Side-chain swaps in a minibinder against a DUF302 domain-containing protein

The target, a DUF302 domain-containing protein from Hyphomicrobiales: MTRALAMSLAALLLTSATALSQPLTTVESRFAVKETSDRLAAELEKRGIRIAARIDHAAAAKAVGLEMLATEVILFGNPRLGTPLMLAQPSVAIELPMKMLVWQDATGKVTIGYTPPSALKERHQITGQDEPLTAMAGALAGLAKAAGGQ

The starting design, a 94-residue minibinder: SDEALREFERRLREAKDEAEENYAIALRLAKRAGASRGEFRELLRKHKKSFRRQARGLAEDLLEELGGFSRREMERILRRIVREYNERVDELAP

Co-folded model of the target and the binder:
Amino acid sequence: MTRALAMSLAALLLTSATALSQPLTTVESRFAVKETSDRLAAELEKRGIRIAARIDHAAAAKAVGLEMLATEVILFGNPRLGTPLMLAQPSVAIELPMKMLVWQDATGKVTIGYTPPSALKERHQITGQDEPLTAMAGALAGLAKAAGGQ
Amino acid sequence: SDEALREFERRLREAKDEAEENYAIALRLAKRAGASRGEFRELLRKHKKSFRRQARGLAEDLLEELGGFSRREMERILRRIVREYNERVDELAP
Repeated sequence: MTRALAMSLAALLLTSATALSQPLTTVESRFAVKETSDRLAAELEKRGIRIAARIDHAAAAKAVGLEMLATEVILFGNPRLGTPLMLAQPSVAIELPMKMLVWQDATGKVTIGYTPPSALKERHQITGQDEPLTAMAGALAGLAKAAGGQ
Repeated sequence: SDEALREFERRLREAKDEAEENYAIALRLAKRAGASRGEFRELLRKHKKSFRRQARGLAEDLLEELGGFSRREMERILRRIVREYNERVDELAP
């Protein structure tokens, strides 16, 4: 009984740590950050998805005398998908429009990341809305794969 | 064509310049963190591997996108650019 309780507690701790360590869905990119970001923008335009903003965090850091590795975010939206979510739970609006992060790590590897829609559902306690959440997840996965050359 | 080949090389050199700048930043961050000689050696190795992969990816896409030059011409320029990158980061390494 005591050993079974200790093993169960260790399993719970490991599960919790794993959940905290993967906040984004990620895909490795074959390309540098600038190329990946440009490919993502081109794919959004091809699909008729409006780009709300492109943010170059490394350029912004440089402008104030700080350094960081290449890191870009593209914000893009589809009101057909986002509006049902906001009607169901207005607080999710802080997470919209959708966004995709492209960054280089210390080793030079380039990653594309996004918040999985299931995490938005959980964080904002959204009930229902499985169809728009599923559509959003599919769109994000397809965009990441195309931008990364996967 | 000469125009397509010049654009190809320009795009690869732009990528090389970006990669060199990013390596220089990574190097300064590692120095601030007190990295060991072994960690600097691994950093260099990984950045060379990453640029070679990324440069090849870009080159293959440009061969298809631009046209007007052969795979042999692509390979010749790509090898030169990767060599120049490797030499540059070797110079910057502690």

Two binder helices covered the site. Helix 1 lay against the target's Glu67–Leu69 loop and reached Lys62 and Gln104. Helix 2 ran from the target's Ala106–Gly108 turn to Phe31 and its charged neighbours. All structures and effects on binding here were computed, not measured, from a model's assessment of each predicted interface.

Each variant was built on and compared with the best design so far, called the template. Swaps were always in the binder.

Variant 1. E21R and R28P replaced two helix 1 residues that formed salt bridges with target Lys62 and Glu67, respectively. Predicted affinity decreased sharply, and the binder could not be placed reliably. Arginine probably repelled the lysine, while proline could both remove a bridge and disrupt the helix.

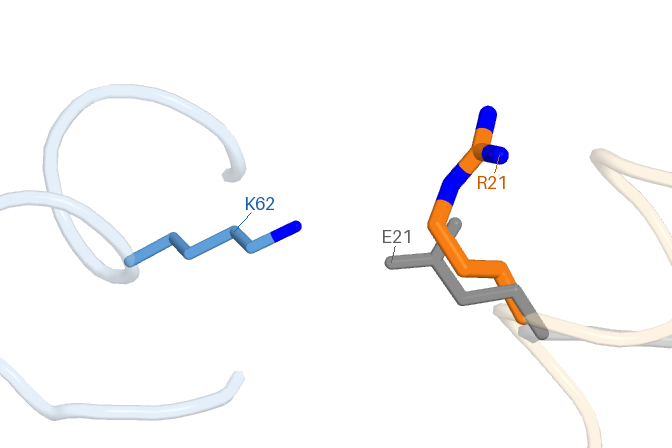
E21R near target Lys62, laid onto the template's pose, with the old side chain gray, the new one orange and target residues blue. Dashes in these pictures mark polar contacts in a single prediction; only those that persist from model to model count as bonds in the text.

Variant 2. N22W, I25K and R53Y altered, in order, a hydrogen bond to target Gln104, packing on target Glu67–Leu69 and a salt bridge to target Glu28. Predicted affinity hardly moved, so the template stayed. Trp22 rested on target Ala58, Leu69 and Ala70, Lys25 on Glu67, and Tyr53 on Glu28 and Arg30, with a hydrogen bond to Gln150. The new contacts may have offset lost salt bridges, including those to target Glu35 and Lys62.

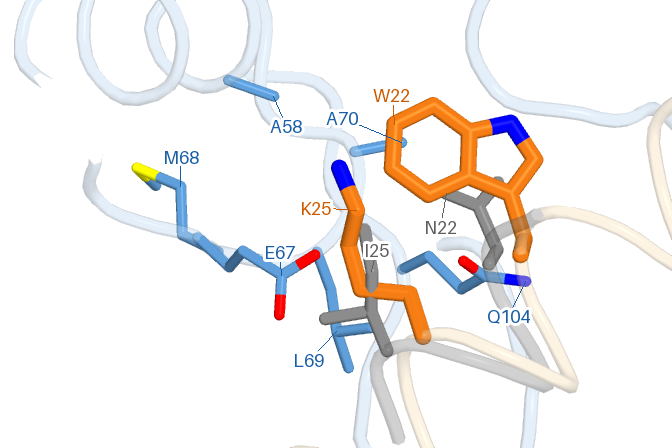
N22W and I25K with target Ala58, Glu67–Ala70 and Gln104.

Variant 3. R28K changed a salt-bridge partner of target Glu67, and S50N a helix 2 serine that hydrogen-bonded to the target's Thr107 backbone and touched Gly108. The calculation strongly favored the pair, and this variant became the template. Both new residues kept those contacts, while binder Asn22 gained a hydrogen bond to the target's Ala70 backbone and binder Arg11 lost its bridge to target Glu35. Subtly better seating was plausible, but neither swap could be credited alone.

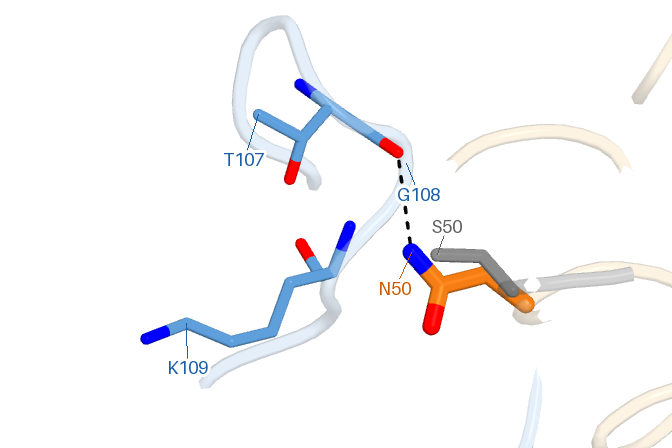
S50N beside target Thr107, Gly108 and Lys109.

Variant 4. N22E, L43F and Q54R came together. Asn22 had hydrogen-bonded to target Ala70 and Gln104, Leu43 had grazed target Ala106 and Thr107, and Gln54 had lain on target Phe31 and Ala32 while bonding to the Gly108 backbone. The variant was strongly disfavored, with no dependable binding geometry. Charged groups may have fitted poorly where neutral amides had bonded.

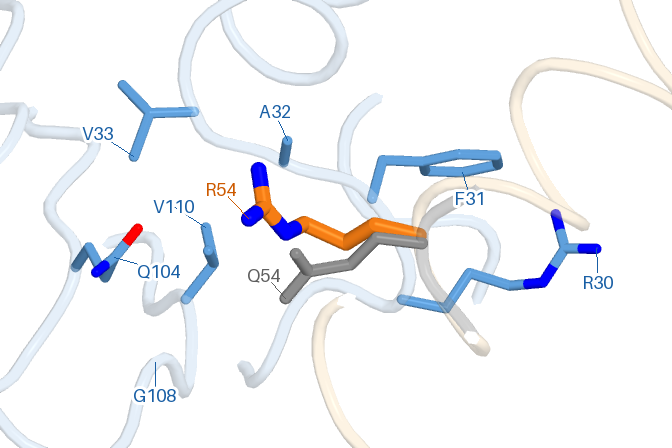
Q54R on the template's pose, near target Phe31, Ala32 and Gly108.

Variant 5. R53Y and Q54N replaced the arginine contacting target Glu28 and Arg30 and the glutamine spanning target Phe31, Ala32 and Gly108. A large decrease in predicted affinity followed. Tyr53 kept only the Arg30 contact, and the shorter Asn54 touched Phe31 but bonded to the backbone of Arg30 instead of Gly108. Losing two polar links at once may have been costly in this template.

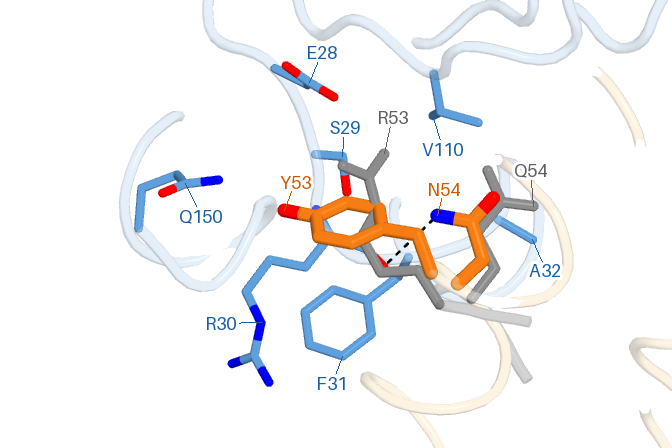
Q54N and R53Y with target Glu28–Ala32.

Variant 6. N22L removed the amide bonded to target Ala70 and Gln104, I25L reshaped the side chain on target Glu67–Leu69, and K46Y replaced a lysine against target Thr107. Predicted affinity fell steeply, and no trustworthy complex emerged. Leucine's side chain cannot make Asn22's hydrogen bonds, a likely contributor.

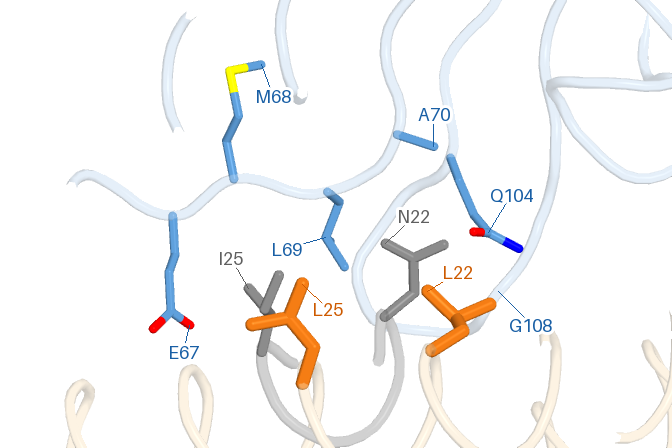
N22L and I25L with target Glu67–Ala70 and Gln104.

Variant 7. E21Y, L29I and L58N changed residues that met target Lys62, Leu69 and Glu35, respectively. The calculation heavily disfavored them and left the binder's position uncertain. Tyrosine could not preserve the salt bridge, and a polar residue at 58 may have weakened the binder's own packing.

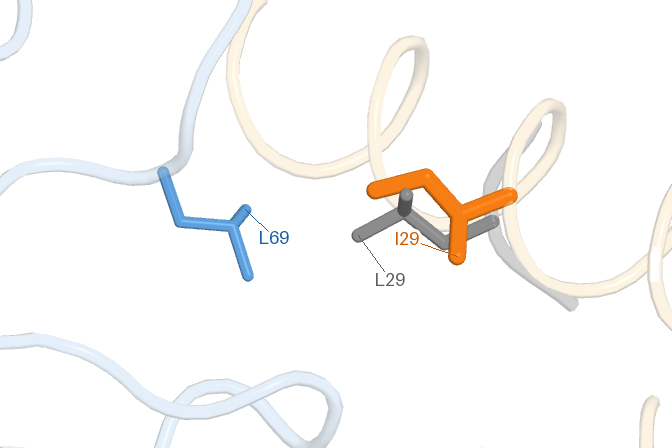
L29I on the template's pose, beside target Leu69.

Variant 8. E21R reversed the charge facing target Lys62, and N50L replaced the amide bonded to the target's Thr107 backbone. Predicted affinity dropped greatly, with no reliable placement. Either charge repulsion or the missing hydrogen bond could have been responsible.

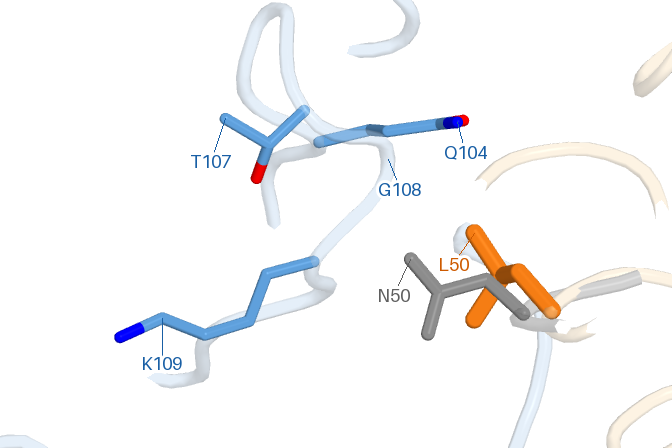
N50L with target Gln104 and Thr107–Lys109.

Variant 9. I25T and L58F altered the residues resting on target Glu67–Leu69 and Glu35, respectively. This pair was strongly disfavored. Phe58 still touched Glu35, but Thr25 reached only Leu69, and binder Asn22 lost its bond to target Ala70. The smaller, more polar threonine probably supported the loop less well.

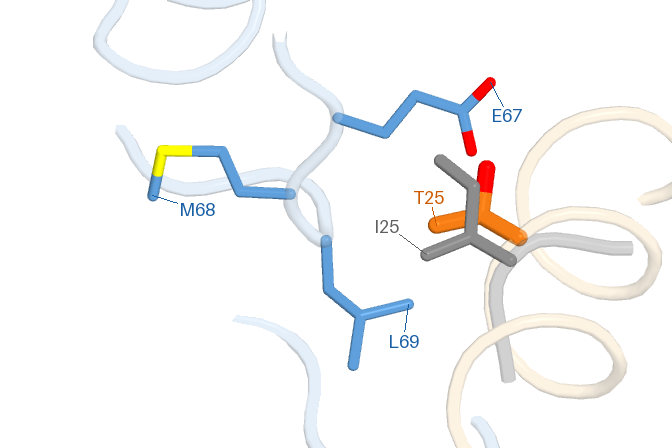
I25T against target Glu67, Met68 and Leu69.

Variant 10. E14D, L58F and D61F replaced a glutamate grazing target Lys34, the leucine on target Glu35 and an aspartate paired with target Arg39. Predicted affinity decreased sharply, and the model found no convincing arrangement. Two added aromatic rings may have crowded this end of helix 2, though no contacts were available to confirm it.

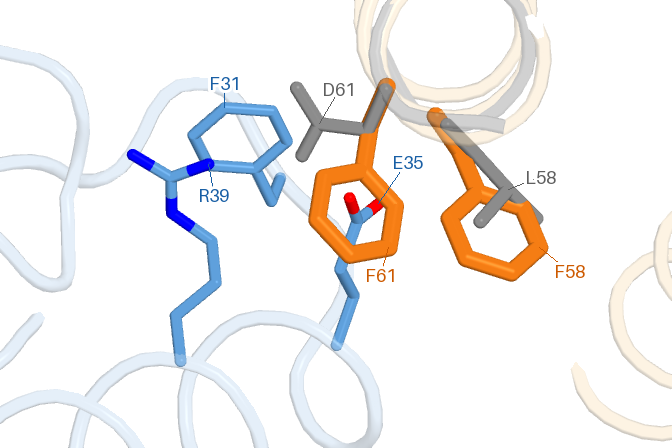
D61F and L58F on the template's pose, near target Phe31, Glu35 and Arg39.

Variant 11. K46S, Q54F and G57Q changed the lysine on target Thr107, the glutamine bonded to target Gly108 and a glycine skimming target Arg30, Phe31 and Glu35. Predicted affinity decreased, though less severely. Ser46 bonded to the Thr107 backbone, Phe54 lay against target Arg30–Ala32 and Val110, and Gln57 met Arg30 and Phe31. The extra packing evidently did not compensate, perhaps because the site accommodated bulk poorly.

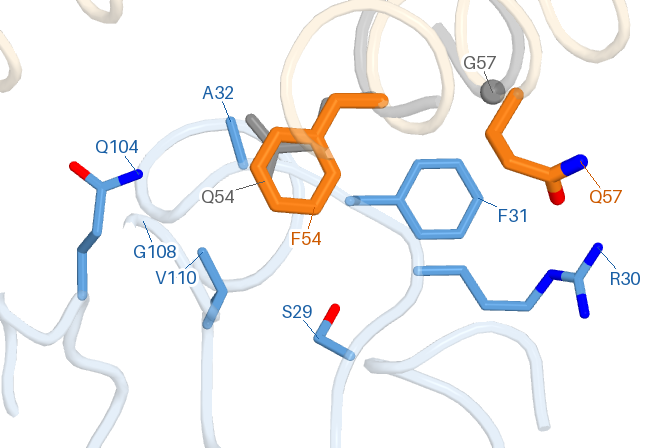
Q54F and G57Q with target Arg30–Ala32, Gly108 and Val110.

Variant 12. L43M replaced the leucine near target Ala106 and Thr107, and R53Q the arginine on target Glu28 and Arg30. The calculation strongly disfavored the result. Both new residues made only glancing contacts, the binder shifted, and its Asn22 lost the bond to target Ala70. That wider movement may have mattered more than the lost salt bridge.

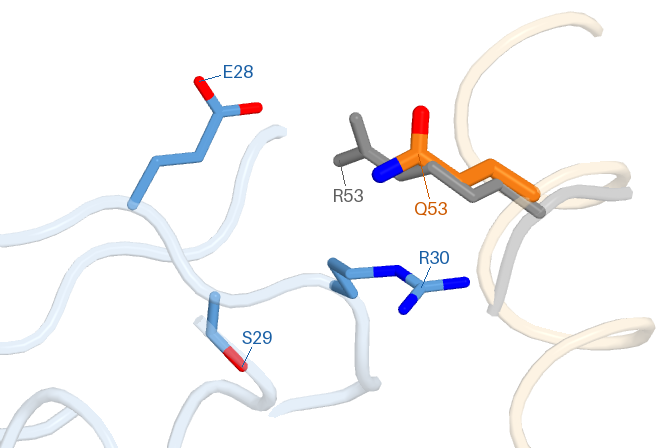
R53Q with target Glu28, Ser29 and Arg30.

Variant 13. L29Q, K46G and H47N replaced the leucine on target Leu69, the lysine on target Thr107 and a histidine that touched Thr107 and bonded to the target's Ala106 backbone. Predicted affinity increased greatly, and all three swaps entered the template. Gln29 and Gly46 made little contact. Asn47 kept the histidine's contacts and added a backbone-to-backbone hydrogen bond with Thr107, while binder Leu43 settled onto Ala106. Smaller residues may have let helix 2 approach the turn more closely, although no swap was isolated.

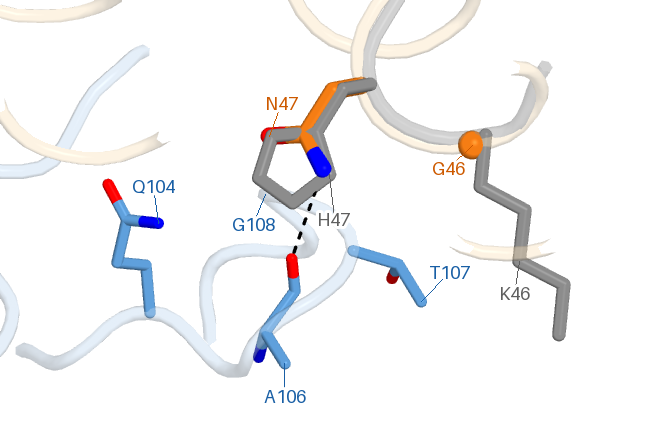
H47N and K46G with target Gln104 and Ala106–Gly108.

Variant 14. L43I and R53Y changed the leucine on target Ala106 and the arginine bridging to target Glu28. Predicted affinity held steady, and the template was retained. Ile43 kept its contact, Tyr53 leaned on target Arg30, and binder Asn22 lost its bond to target Gln104. Aromatic packing may have substituted for the bridge.

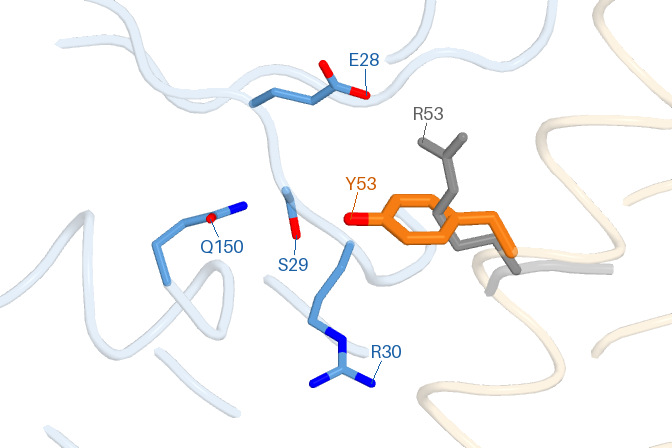
R53Y with target Glu28–Arg30 and Gln150.

Variant 15. L43I and R53Y, at the same contacts, were joined by Q54N, which shortened the side chain bonded to target Gly108. The calculation showed no clear preference, leaving the template unchanged. Ile43 and Tyr53 behaved as before, and Asn54 bonded to the target's Arg30 backbone while touching Phe31 and Ala32. R53Y with Q54N had been very costly in variant 5. Perhaps a firmer hold on the turn now compensated, but the contacts did not settle this.

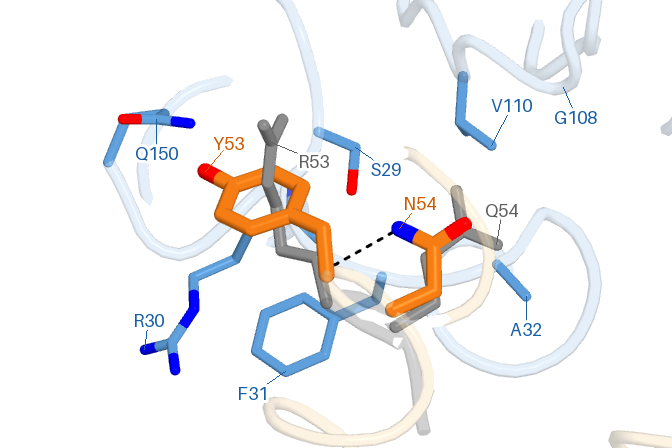
Q54N and R53Y with target Arg30–Ala32 and Gly108.

Variant 16. L43I and Q54N, facing target Ala106 and Gly108, were combined with D61L. Asp61 had touched target Phe31 and paired with Arg39, but sat near the like-charged Glu35. Predicted affinity was about the same, and nothing was carried forward. Ile43 stayed on Ala106, Asn54 on target Phe31 and Ala32 without a hydrogen bond, and Leu61 on Phe31. Relief of repulsion may have balanced the lost bridge.

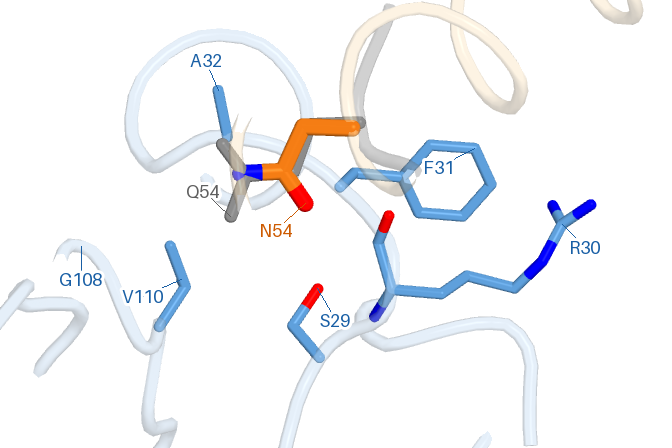
Q54N with target Phe31, Ala32 and Gly108.

Variant 17. N22Q, N47H and Q54N changed three residues hydrogen-bonded to the target: at Ala70 and Gln104, at Ala106 and Thr107, and at Gly108. The combination was strongly disfavored. Gln22 kept only the Ala70 bond, His47 added one to Gly108, and Asn54 bonded to target Arg30. Binder Ala26 left Ala106, and binder Asn50 lost its Thr107 bond. Since this template had tolerated Q54N, the larger residues at 22 and 47 were the likelier cause.

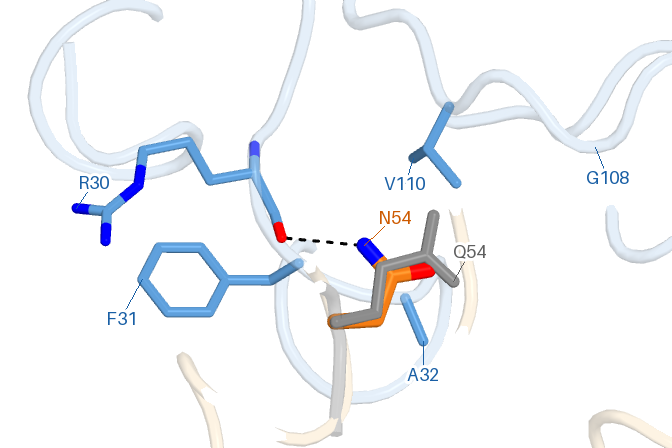
Q54N with target Arg30–Ala32, Gly108 and Val110.

Variant 18. D17E changed a residue with no lasting target contact, and D61L the aspartate near target Phe31, Glu35 and Arg39. Predicted affinity was essentially unchanged, so the template stood. Glu17 likewise found no steady partner, and Leu61 rested on Phe31 and Arg39, again suggesting that the salt bridge was replaceable.

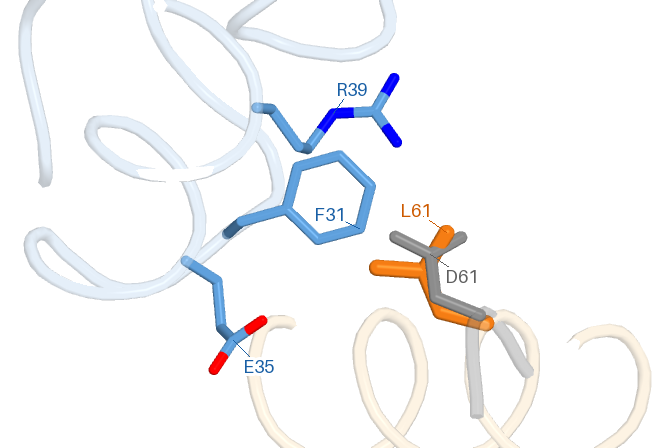
D61L with target Phe31, Glu35 and Arg39.

The best design overall was variant 13, which carried R28K, L29Q, K46G, H47N and S50N. Its interface was confidently modelled, and its predicted affinity was far above that of the start.

Final sequence: SDEALREFERRLREAKDEAEENYAIALKQAKRAGASRGEFRELLRGNKKNFRRQARGLAEDLLEELGGFSRREMERILRRIVREYNERVDELAP

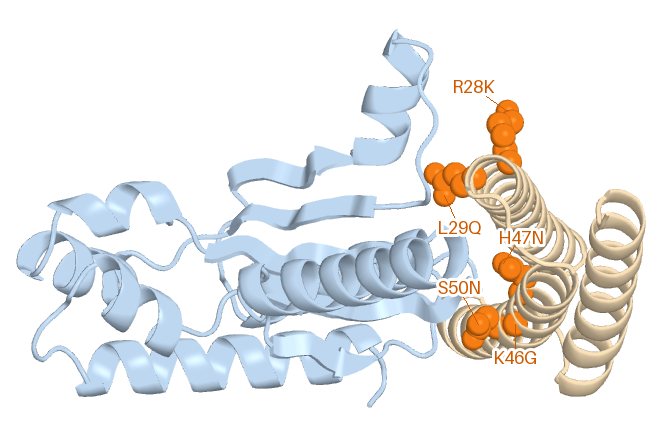
The final complex, with the target pale blue, the binder pale orange and side chains differing from the start as orange spheres.

On helix 1, the predictions favored Glu21 opposite target Lys62, Lys28 opposite target Glu67, hydrophobic Ile25 on the target's Glu67–Leu69 loop, and a short neutral amide, Asn22, between target Ala70 and Gln104. On helix 2, they favored compact residues at the target's Ala106–Gly108 turn: Gly46, with Asn47 and Asn50 bonding to the target backbone. An amide at 54 suited the surface around target Phe31. In the final template, binder positions 43, 53 and 61 were more permissive, accepting isoleucine, tyrosine and leucine, respectively.

The calculations disfavored variants that removed the negative charge at binder position 21, put proline in helix 1, replaced Asn22 or Asn50 with leucine, or added bulk at 54 or 58. Because swaps always came in groups, these single-position preferences remained inferences.